Fitting a helical minibinder to an SRPBCC family protein

A protein surface of aromatic and aliphatic side chains, bordered by positive charges, poses two chemical problems. A partner has to cover the oily groups without crowding them, and its own polar groups need either a match or access to water. Here that surface belonged to an SRPBCC family protein from Flavobacteriales, and the partner was a 63-residue minibinder. The structures and binding effects described, however plausible, were computed and not measured.

Target sequence: MELTQSGTTTVVSYTTTIQATVAQLWEVITTPGILERCHPFCEKNEVLQWPGIGAKDTITYYNGVVLHRYFIKWEQGKGYELYIGRGRYAAAKVLWEIHPETKTTAKLAITIELFRTIALQRYPKVFRGLISTFYFTPNMQKYIQSVVKGFKYYLETGASVEKNQFGNNPLFSN

Starting binder sequence: QKELSDEQKLALKMYYFVVEKKGKDGSSSSFDEKAFREYLERFINGDVTIDEFFEYGEKVLNQ

Structure prediction before any mutation:
């Protein structure tokens, strides 16, 4: 089942070079349950259906928020695309991309397209502009940076990422 | 320069936004700016959460 997009969007992204091959990146990002090892804000990553188009899982964040992921594109060795949200409507569309760099390195890029009406719906309408500009969007940027750094850390060291390893995030952790 | 966190800076912006809006509306006698300032101080001191401050500000604007 496909989640419906809403009006205007805000985009955040982060890209970094990882000392690992394309094949290694692909294997890690397609491992079921991998968010528990790589994602600094993930307490639990429960897989419902895996892999490929139509895959589904949940992420439980340390602050108790639970989001569902629904995979709509899946390109072997290149990346995947998913909707993430808690109800009938997605809060964001997320694109994961692997870009070859050298024989021994590749880039991981994650882009989050936030659907502003759904993503900000829990905040008072009168304050959504201020909250979006000065609180929500900056913390979403820090969020995606921390997630990509988590995958980089795991791929380069083999060690699991610890809670808040790259800083706390008030939207997702405690 | 590092006196306030990002959340504290947001709360300050919301405070001034509410004060300005109440002033433009010809501010009714029901708007208690002192109470709102004291609530902001409670947030800054860690006595209330940012989400509680959001709710308080909305309540003040709806008075």
């Amino acid at each position: 089942m496909e989640l419906t997009q809403s009006g205007t969007t805000t985009v955040v992204s982060y890209t970094t070079t990882i000392q690992a091959t394309v094949a290694q990146l692909w294997e890690v990002i397609t491992t079921p349950g991998i968010l528990e090892r790589c994602h600094p804000f993930c307490e639990k990553n429960e897989v419902l259906q895996w892999p490929g188009i139509g895959a589904k899982d949940t992420i439980t964040y340390y602050n108790g928020v639970v989001l569902h992921r629904y995979f709509i594109k899946w390109e072997q060795g290149k990346g995947y695309e998913l909707y993430i949200g808690r109800g009938r409507y997605a809060a964001a569309k997320v694109l994961w991309e692997i870009h070859p760099e050298t024989k021994t390195t590749a880039k991981l890029a994650i882009t989050i397209e936030l659907f502003r009406t759904i993503a900000l719906q829990r905040y008072p309408k009168v304050f959504r502009g201020l909250i979006s500009t000065f609180y929500f969007t900056p913390n979403m940027q820090k969020y995606i940076q921390s997630v990509v750094k988590g995958f980089k850390y795991y791929l380069e060291t083999g060690a699991s990422v610890e809670k808040n390893q790259f800083g706390n995030n008030p939207l997702f952790s405690n | 320069q590092k006196e306030l966190s990002d959340e504290q800076k947001l709360a300050l912006k919301m405070y001034y936004f509410v004060v300005e809006k109440k002033g433009k509306d010809g501010s009714s006698s029901s708007f208690d700016e002192k109470a709102f300032r004291e609530y902001l101080e409670r947030f800054i001191n860690g006595d209330v959460t940012i989400d509680e401050f959001f709710e308080y500000g909305e309540k003040v604007l709806n008075q």

In the starting model, the binder's first helix laid Leu10, Lys13, Met14, Phe17 and Val18 across a target patch formed by Phe127, Leu130, Ile131, Phe134 and Tyr135. Its third helix met the target from the loop at Arg122, Tyr123 and Pro124 through to Ile131. Each trial mutated the best design so far, called the template, and was judged against it.

The first trial changed binder lysine 13 to glutamate and aspartate 51 to glycine. With the template as the baseline, the pair sharply lowered predicted affinity. Lys13 had rested against target Phe134, and Asp51 had formed a salt bridge with target Arg122. The variant could not be placed reliably. Glycine cannot keep that bridge and tends to loosen helices, but the charge reversal at position 13 may also have mattered.

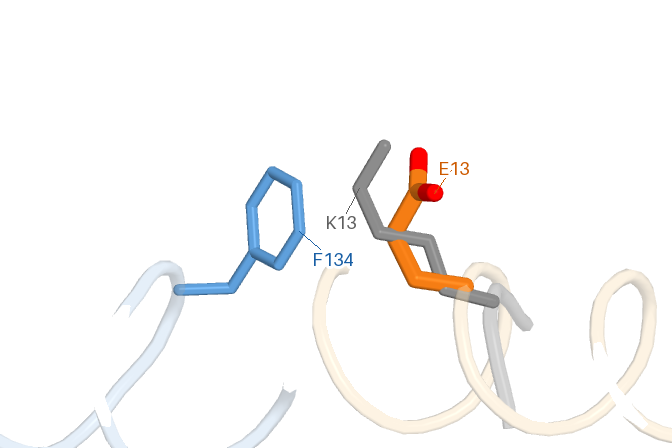
Binder lysine 13 to glutamate near target Phe134, with the old side chain in gray, the new one in orange and the target in blue. Each close-up shows one of several predicted models, with close polar atoms joined by dashes; the description keeps to bonds found in a majority of the models.

The second trial combined methionine 14 to leucine, glutamate 58 to phenylalanine and leucine 61 to isoleucine. The predicted direction of binding was downward, and the template stayed. The original residues had touched the target at Phe127, at Pro124, and at Val126 and Phe127, respectively. No dependable pose emerged to explain the loss, although all three replacements were hydrophobic.

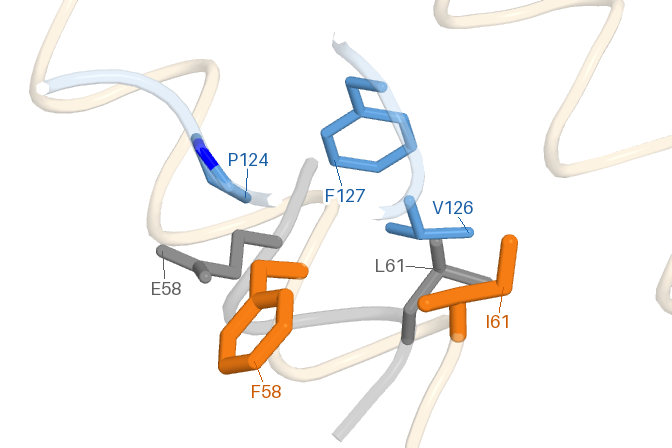
Binder glutamate 58 to phenylalanine and leucine 61 to isoleucine, with target Pro124, Val126 and Phe127.

Glutamate 7 to serine and aspartate 51 to proline were evaluated next, and the result was a far looser predicted binder than the template. Binder Glu7 had lain against target Tyr135 and hydrogen-bonded to it. The new contacts were uncertain, but proline lacks both a charge for target Arg122 and a backbone amide hydrogen, so it may have cost the salt bridge and disturbed the third helix.

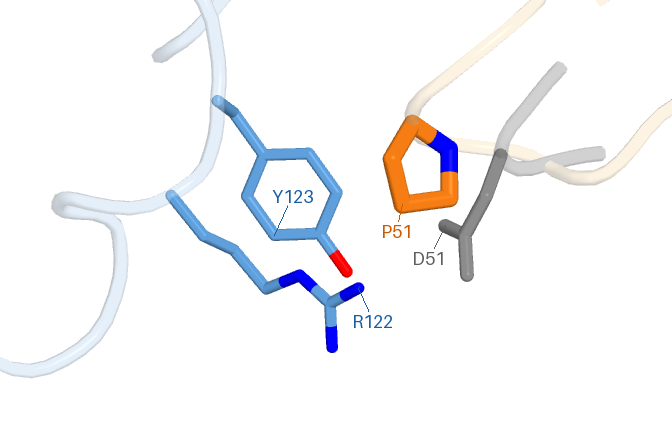
Binder aspartate 51 to proline, with target Arg122 and Tyr123.

In the fourth trial, phenylalanine 54 to isoleucine likely favored complex formation, according to the prediction. Both side chains reached from the third helix to target Tyr123, Pro124 and Ile131, so the contacts alone did not explain the gain. The smaller, branched group may have fitted more comfortably against the loop. This variant became the template.

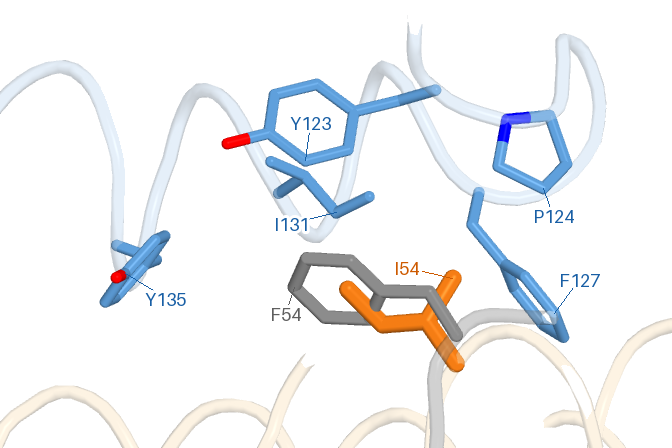
Binder phenylalanine 54 to isoleucine, with target Tyr123, Pro124 and Ile131.

Introduced into that template, lysine 9 to arginine produced no appreciable change in predicted binding. Lys9, on the first helix, had made no lasting contact with the target, whereas arginine reached target Phe134. An added contact was thus no guarantee of improvement, and lysine was kept.

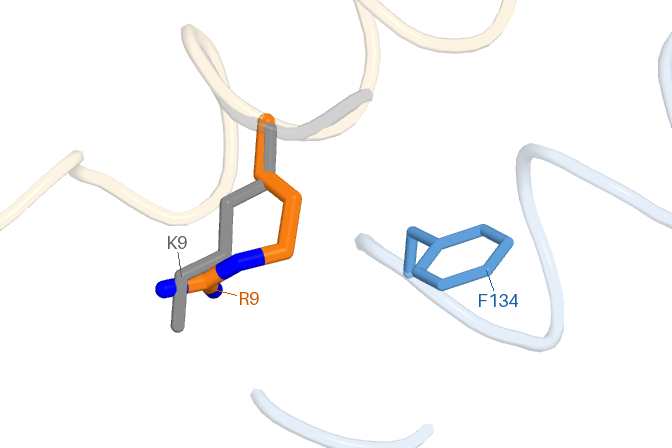
Binder lysine 9 to arginine, with target Phe134.

Once leucine 10 to valine, lysine 13 to phenylalanine and isoleucine 54 to tryptophan were made, the modelled interaction was severely undermined. Binder Leu10 had nestled among target Leu130, Ile131 and Tyr135. Valine may have fallen short of them, or tryptophan may have crowded the target loop, but with three mutations and no trustworthy pose the cause stayed open. None was retained.

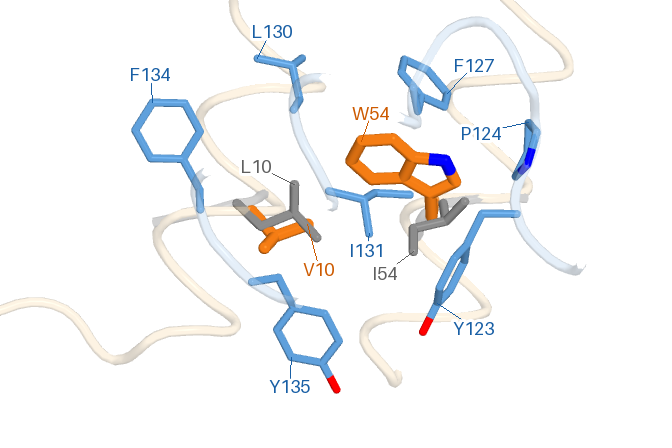
Binder leucine 10 to valine and isoleucine 54 to tryptophan, overlaid on the template's pose near target Tyr123, Pro124, Leu130, Ile131 and Tyr135.

In the seventh trial, glutamate 7 to aspartate and glutamate 58 to leucine greatly lowered computed affinity relative to the template. The binder's position was left unresolved. Aspartate kept the charge but shortened the reach toward target Tyr135, while leucine removed a charge beside target Pro124. Either could have contributed.

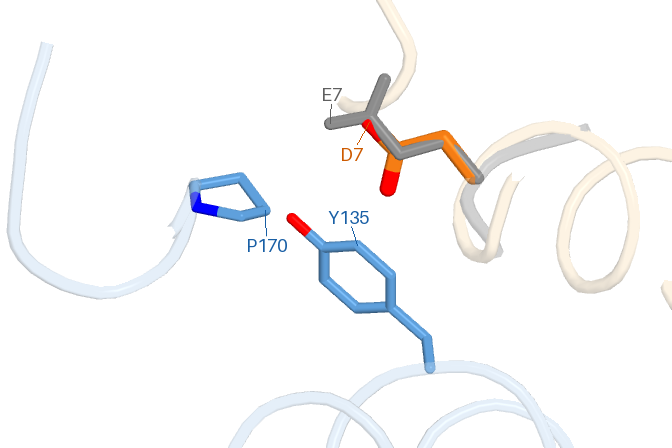
Binder glutamate 7 to aspartate, overlaid on the template's pose near target Tyr135 and Pro170.

The eighth trial changed only leucine 61 to lysine, and predicted binding moved steeply downward. Leu61, near the end of the binder's third helix, had covered target Val126 and Phe127. The variant had no reliable placement, plausibly because those nonpolar residues could not compensate a charged amine for leaving water.

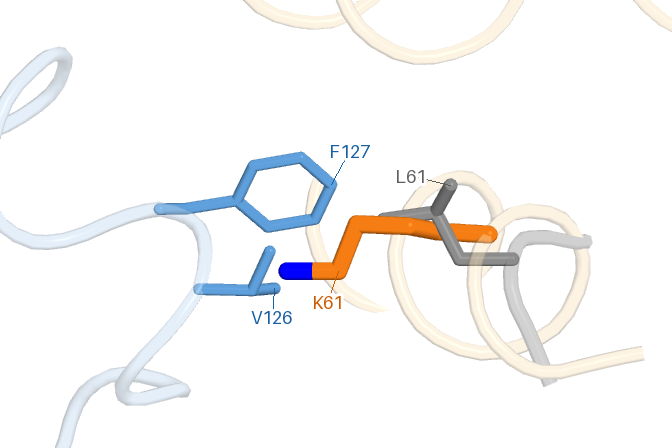
Binder leucine 61 to lysine, overlaid on the template's pose near target Val126 and Phe127.

Methionine 14 to glutamine was also evaluated alone, giving a much looser predicted binder than the template. Met14 had pressed against target Phe127, and no clear arrangement was found with glutamine. The two side chains are similar in size, which suggested that the polar amide was the trouble beside this ring.

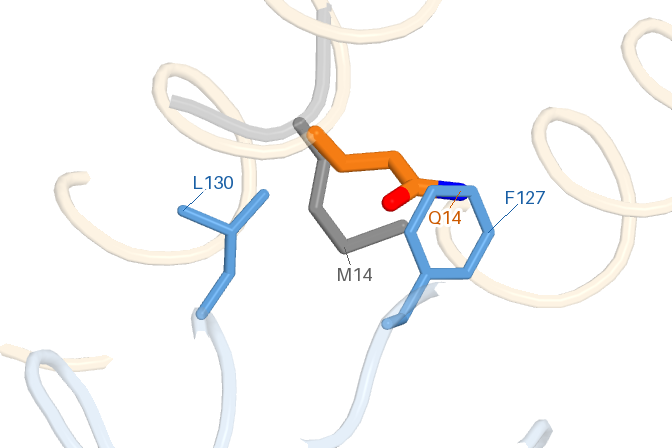
Binder methionine 14 to glutamine, overlaid on the template's pose near target Phe127 and Leu130.

In the tenth trial, glutamate 7 to isoleucine with isoleucine 50 to lysine was predicted to strongly disfavor complex formation. Both positions had faced target Tyr135, although Ile50, on the third helix, only grazed it. The mutations removed a hydrogen-bonding group and added a positive charge, but without a credible pose their effects could not be traced.

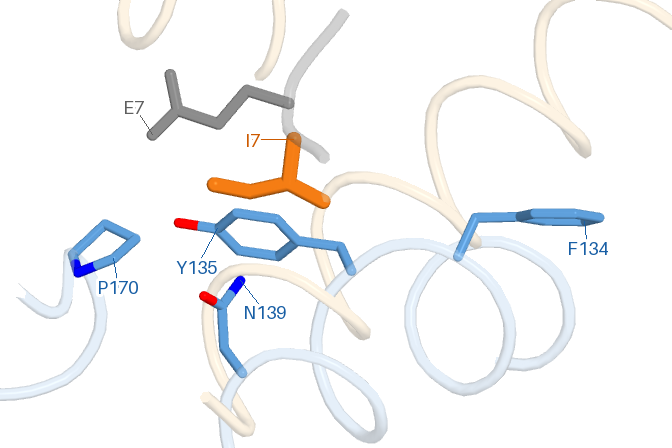
Binder glutamate 7 to isoleucine, overlaid on the template's pose near target Phe134, Tyr135 and Asn139.

Introduced together, glutamate 7 to tryptophan, lysine 13 to phenylalanine and isoleucine 50 to valine produced a large loss in predicted binding. The original residues had bordered target Phe134 and Tyr135, and the new contacts could not be assigned. Aromatic rings often pair well, but these may have been too bulky for the space. The template was unchanged.

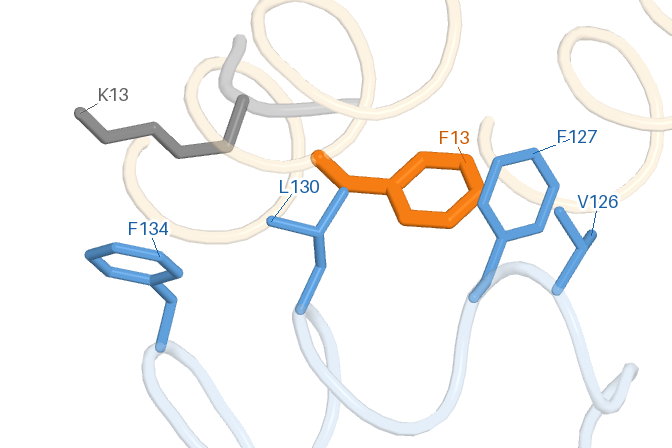
Binder lysine 13 to phenylalanine, overlaid on the template's pose near target Leu130 and Phe134.

Once lysine 13 to alanine and leucine 61 to alanine were made, the computed interaction was badly weakened, and both were dropped. Binder Ala13 touched target Leu130 as well as Phe134, and binder Ile50 settled against target Tyr135. Ala61, however, lost target Val126 and only brushed Phe127. That lost coverage was a plausible cause, consistent with the earlier lysine result at position 61, though this trial did not isolate it.

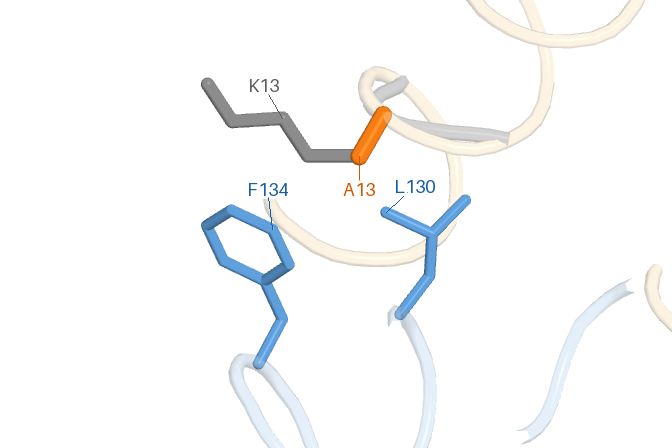
Binder lysine 13 to alanine, with target Leu130 and Phe134.

In the thirteenth trial, aspartate 6 to serine and methionine 14 to isoleucine raised predicted affinity above the template's. On the first helix, Asp6 had formed a salt bridge with target Lys142, whereas serine lay against target Tyr135 and hydrogen-bonded to Asn139. Ile14 kept a nonpolar contact with target Phe127, while binder Ile54 lost touch with target Ile131. A close hydrogen bond can be worth more than an exposed salt bridge, but the gain could have come from either mutation. Both entered the template.

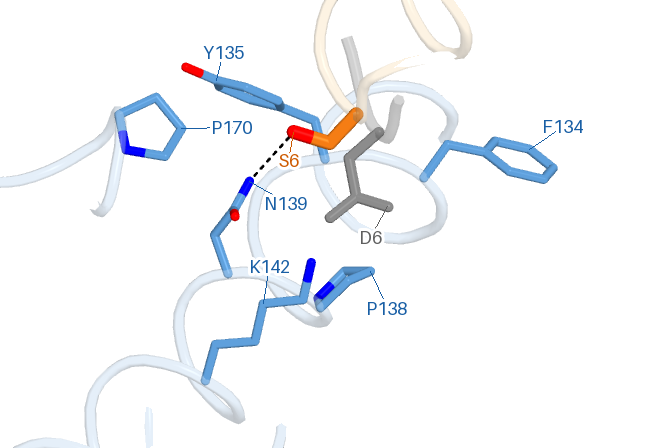
Binder aspartate 6 to serine, with target Tyr135, Asn139 and Lys142.

The fourteenth trial changed lysine 13 to histidine, and predicted binding stayed about level. In this template Lys13 touched target Leu130 and Phe134, and histidine did the same, its ring apparently standing in for lysine's hydrocarbon stem. The mutation was not adopted.

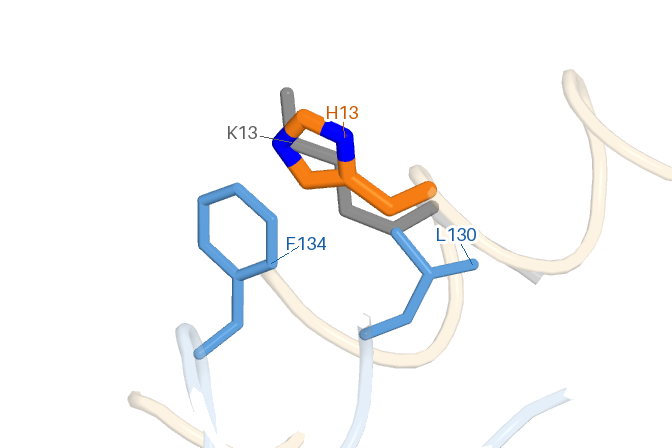
Binder lysine 13 to histidine, with target Leu130 and Phe134.

Glutamate 7 to asparagine, lysine 13 to glutamate and glutamate 58 to isoleucine were then evaluated, and the result was a far looser predicted binder. The replaced residues had touched target Tyr135, Leu130, Phe134 and Pro124, and the variant found no convincing pose. Glutamate at position 13 had now appeared in two large losses, though never alone. The template stood.

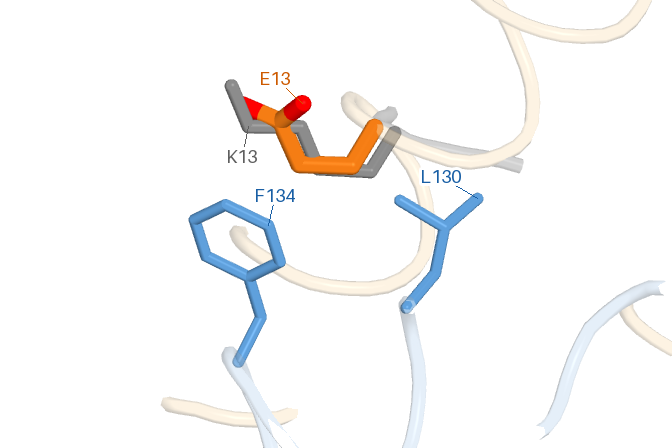
Binder lysine 13 to glutamate, with target Leu130 and Phe134.

Once glutamate 7 to alanine, lysine 13 to histidine and glutamate 55 to alanine were made, the modelled interaction was strengthened. Ala7 gave up the hydrogen bond to target Tyr135 but still lay against it, His13 kept target Leu130 and Phe134, and position 55 on the third helix had no persistent target contact before or after. Elsewhere, binder Ile50 gained contact with target Tyr135, and Ile54 regained target Ile131. Histidine alone had been neutral, so the gain probably involved one or both alanines, perhaps through closer seating or steadier helices. All three mutations were kept.

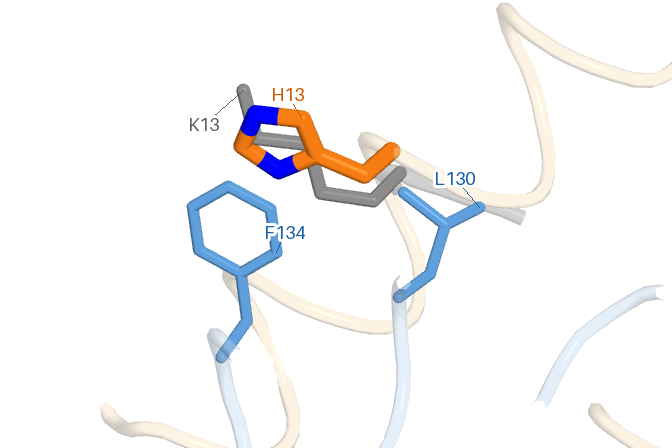
Binder lysine 13 to histidine, shown beside target Leu130 and Phe134.

That variant was the best design overall and was predicted to bind far better than the starting one. It carried Ser6, Ala7, His13, Ile14, Ile54 and Ala55.

Final binder sequence: QKELSSAQKLALHIYYFVVEKKGKDGSSSSFDEKAFREYLERFINGDVTIDEFIAYGEKVLNQ

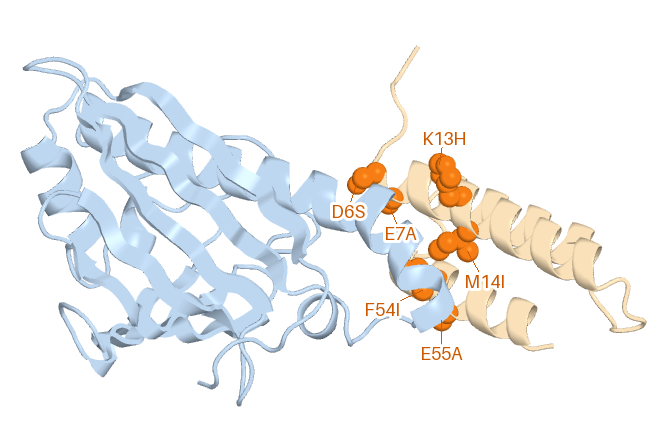
The final complex, with the target in pale blue, the binder in pale orange and the side chains that differ from the start as orange spheres.

Taken together, the predictions favored a fitted nonpolar core, with binder Leu10, Ile14, Phe17, Val18 and Leu61 covering target Val126, Phe127, Leu130, Ile131 and Tyr135, although Phe17 and Val18 were never varied. The clearest things to avoid were polar or charged groups facing target Phe127, as glutamine at binder position 14 and lysine at 61 each showed alone. Against the target loop, position 54 did better with isoleucine than with phenylalanine.

Around that core, the predictions favored small side chains at binder positions 6 and 7, beside target Tyr135 and Asn139, and accepted lysine or histidine at 13. They also favored keeping binder Ile50 by target Tyr135, Asp51 paired with target Arg122, and Glu58 against target Pro124. Designs with tryptophan at 7 or 54, phenylalanine or glutamate at 13, or glycine or proline at 51 fared poorly. Most of these last preferences came from combined mutations and were therefore less certain.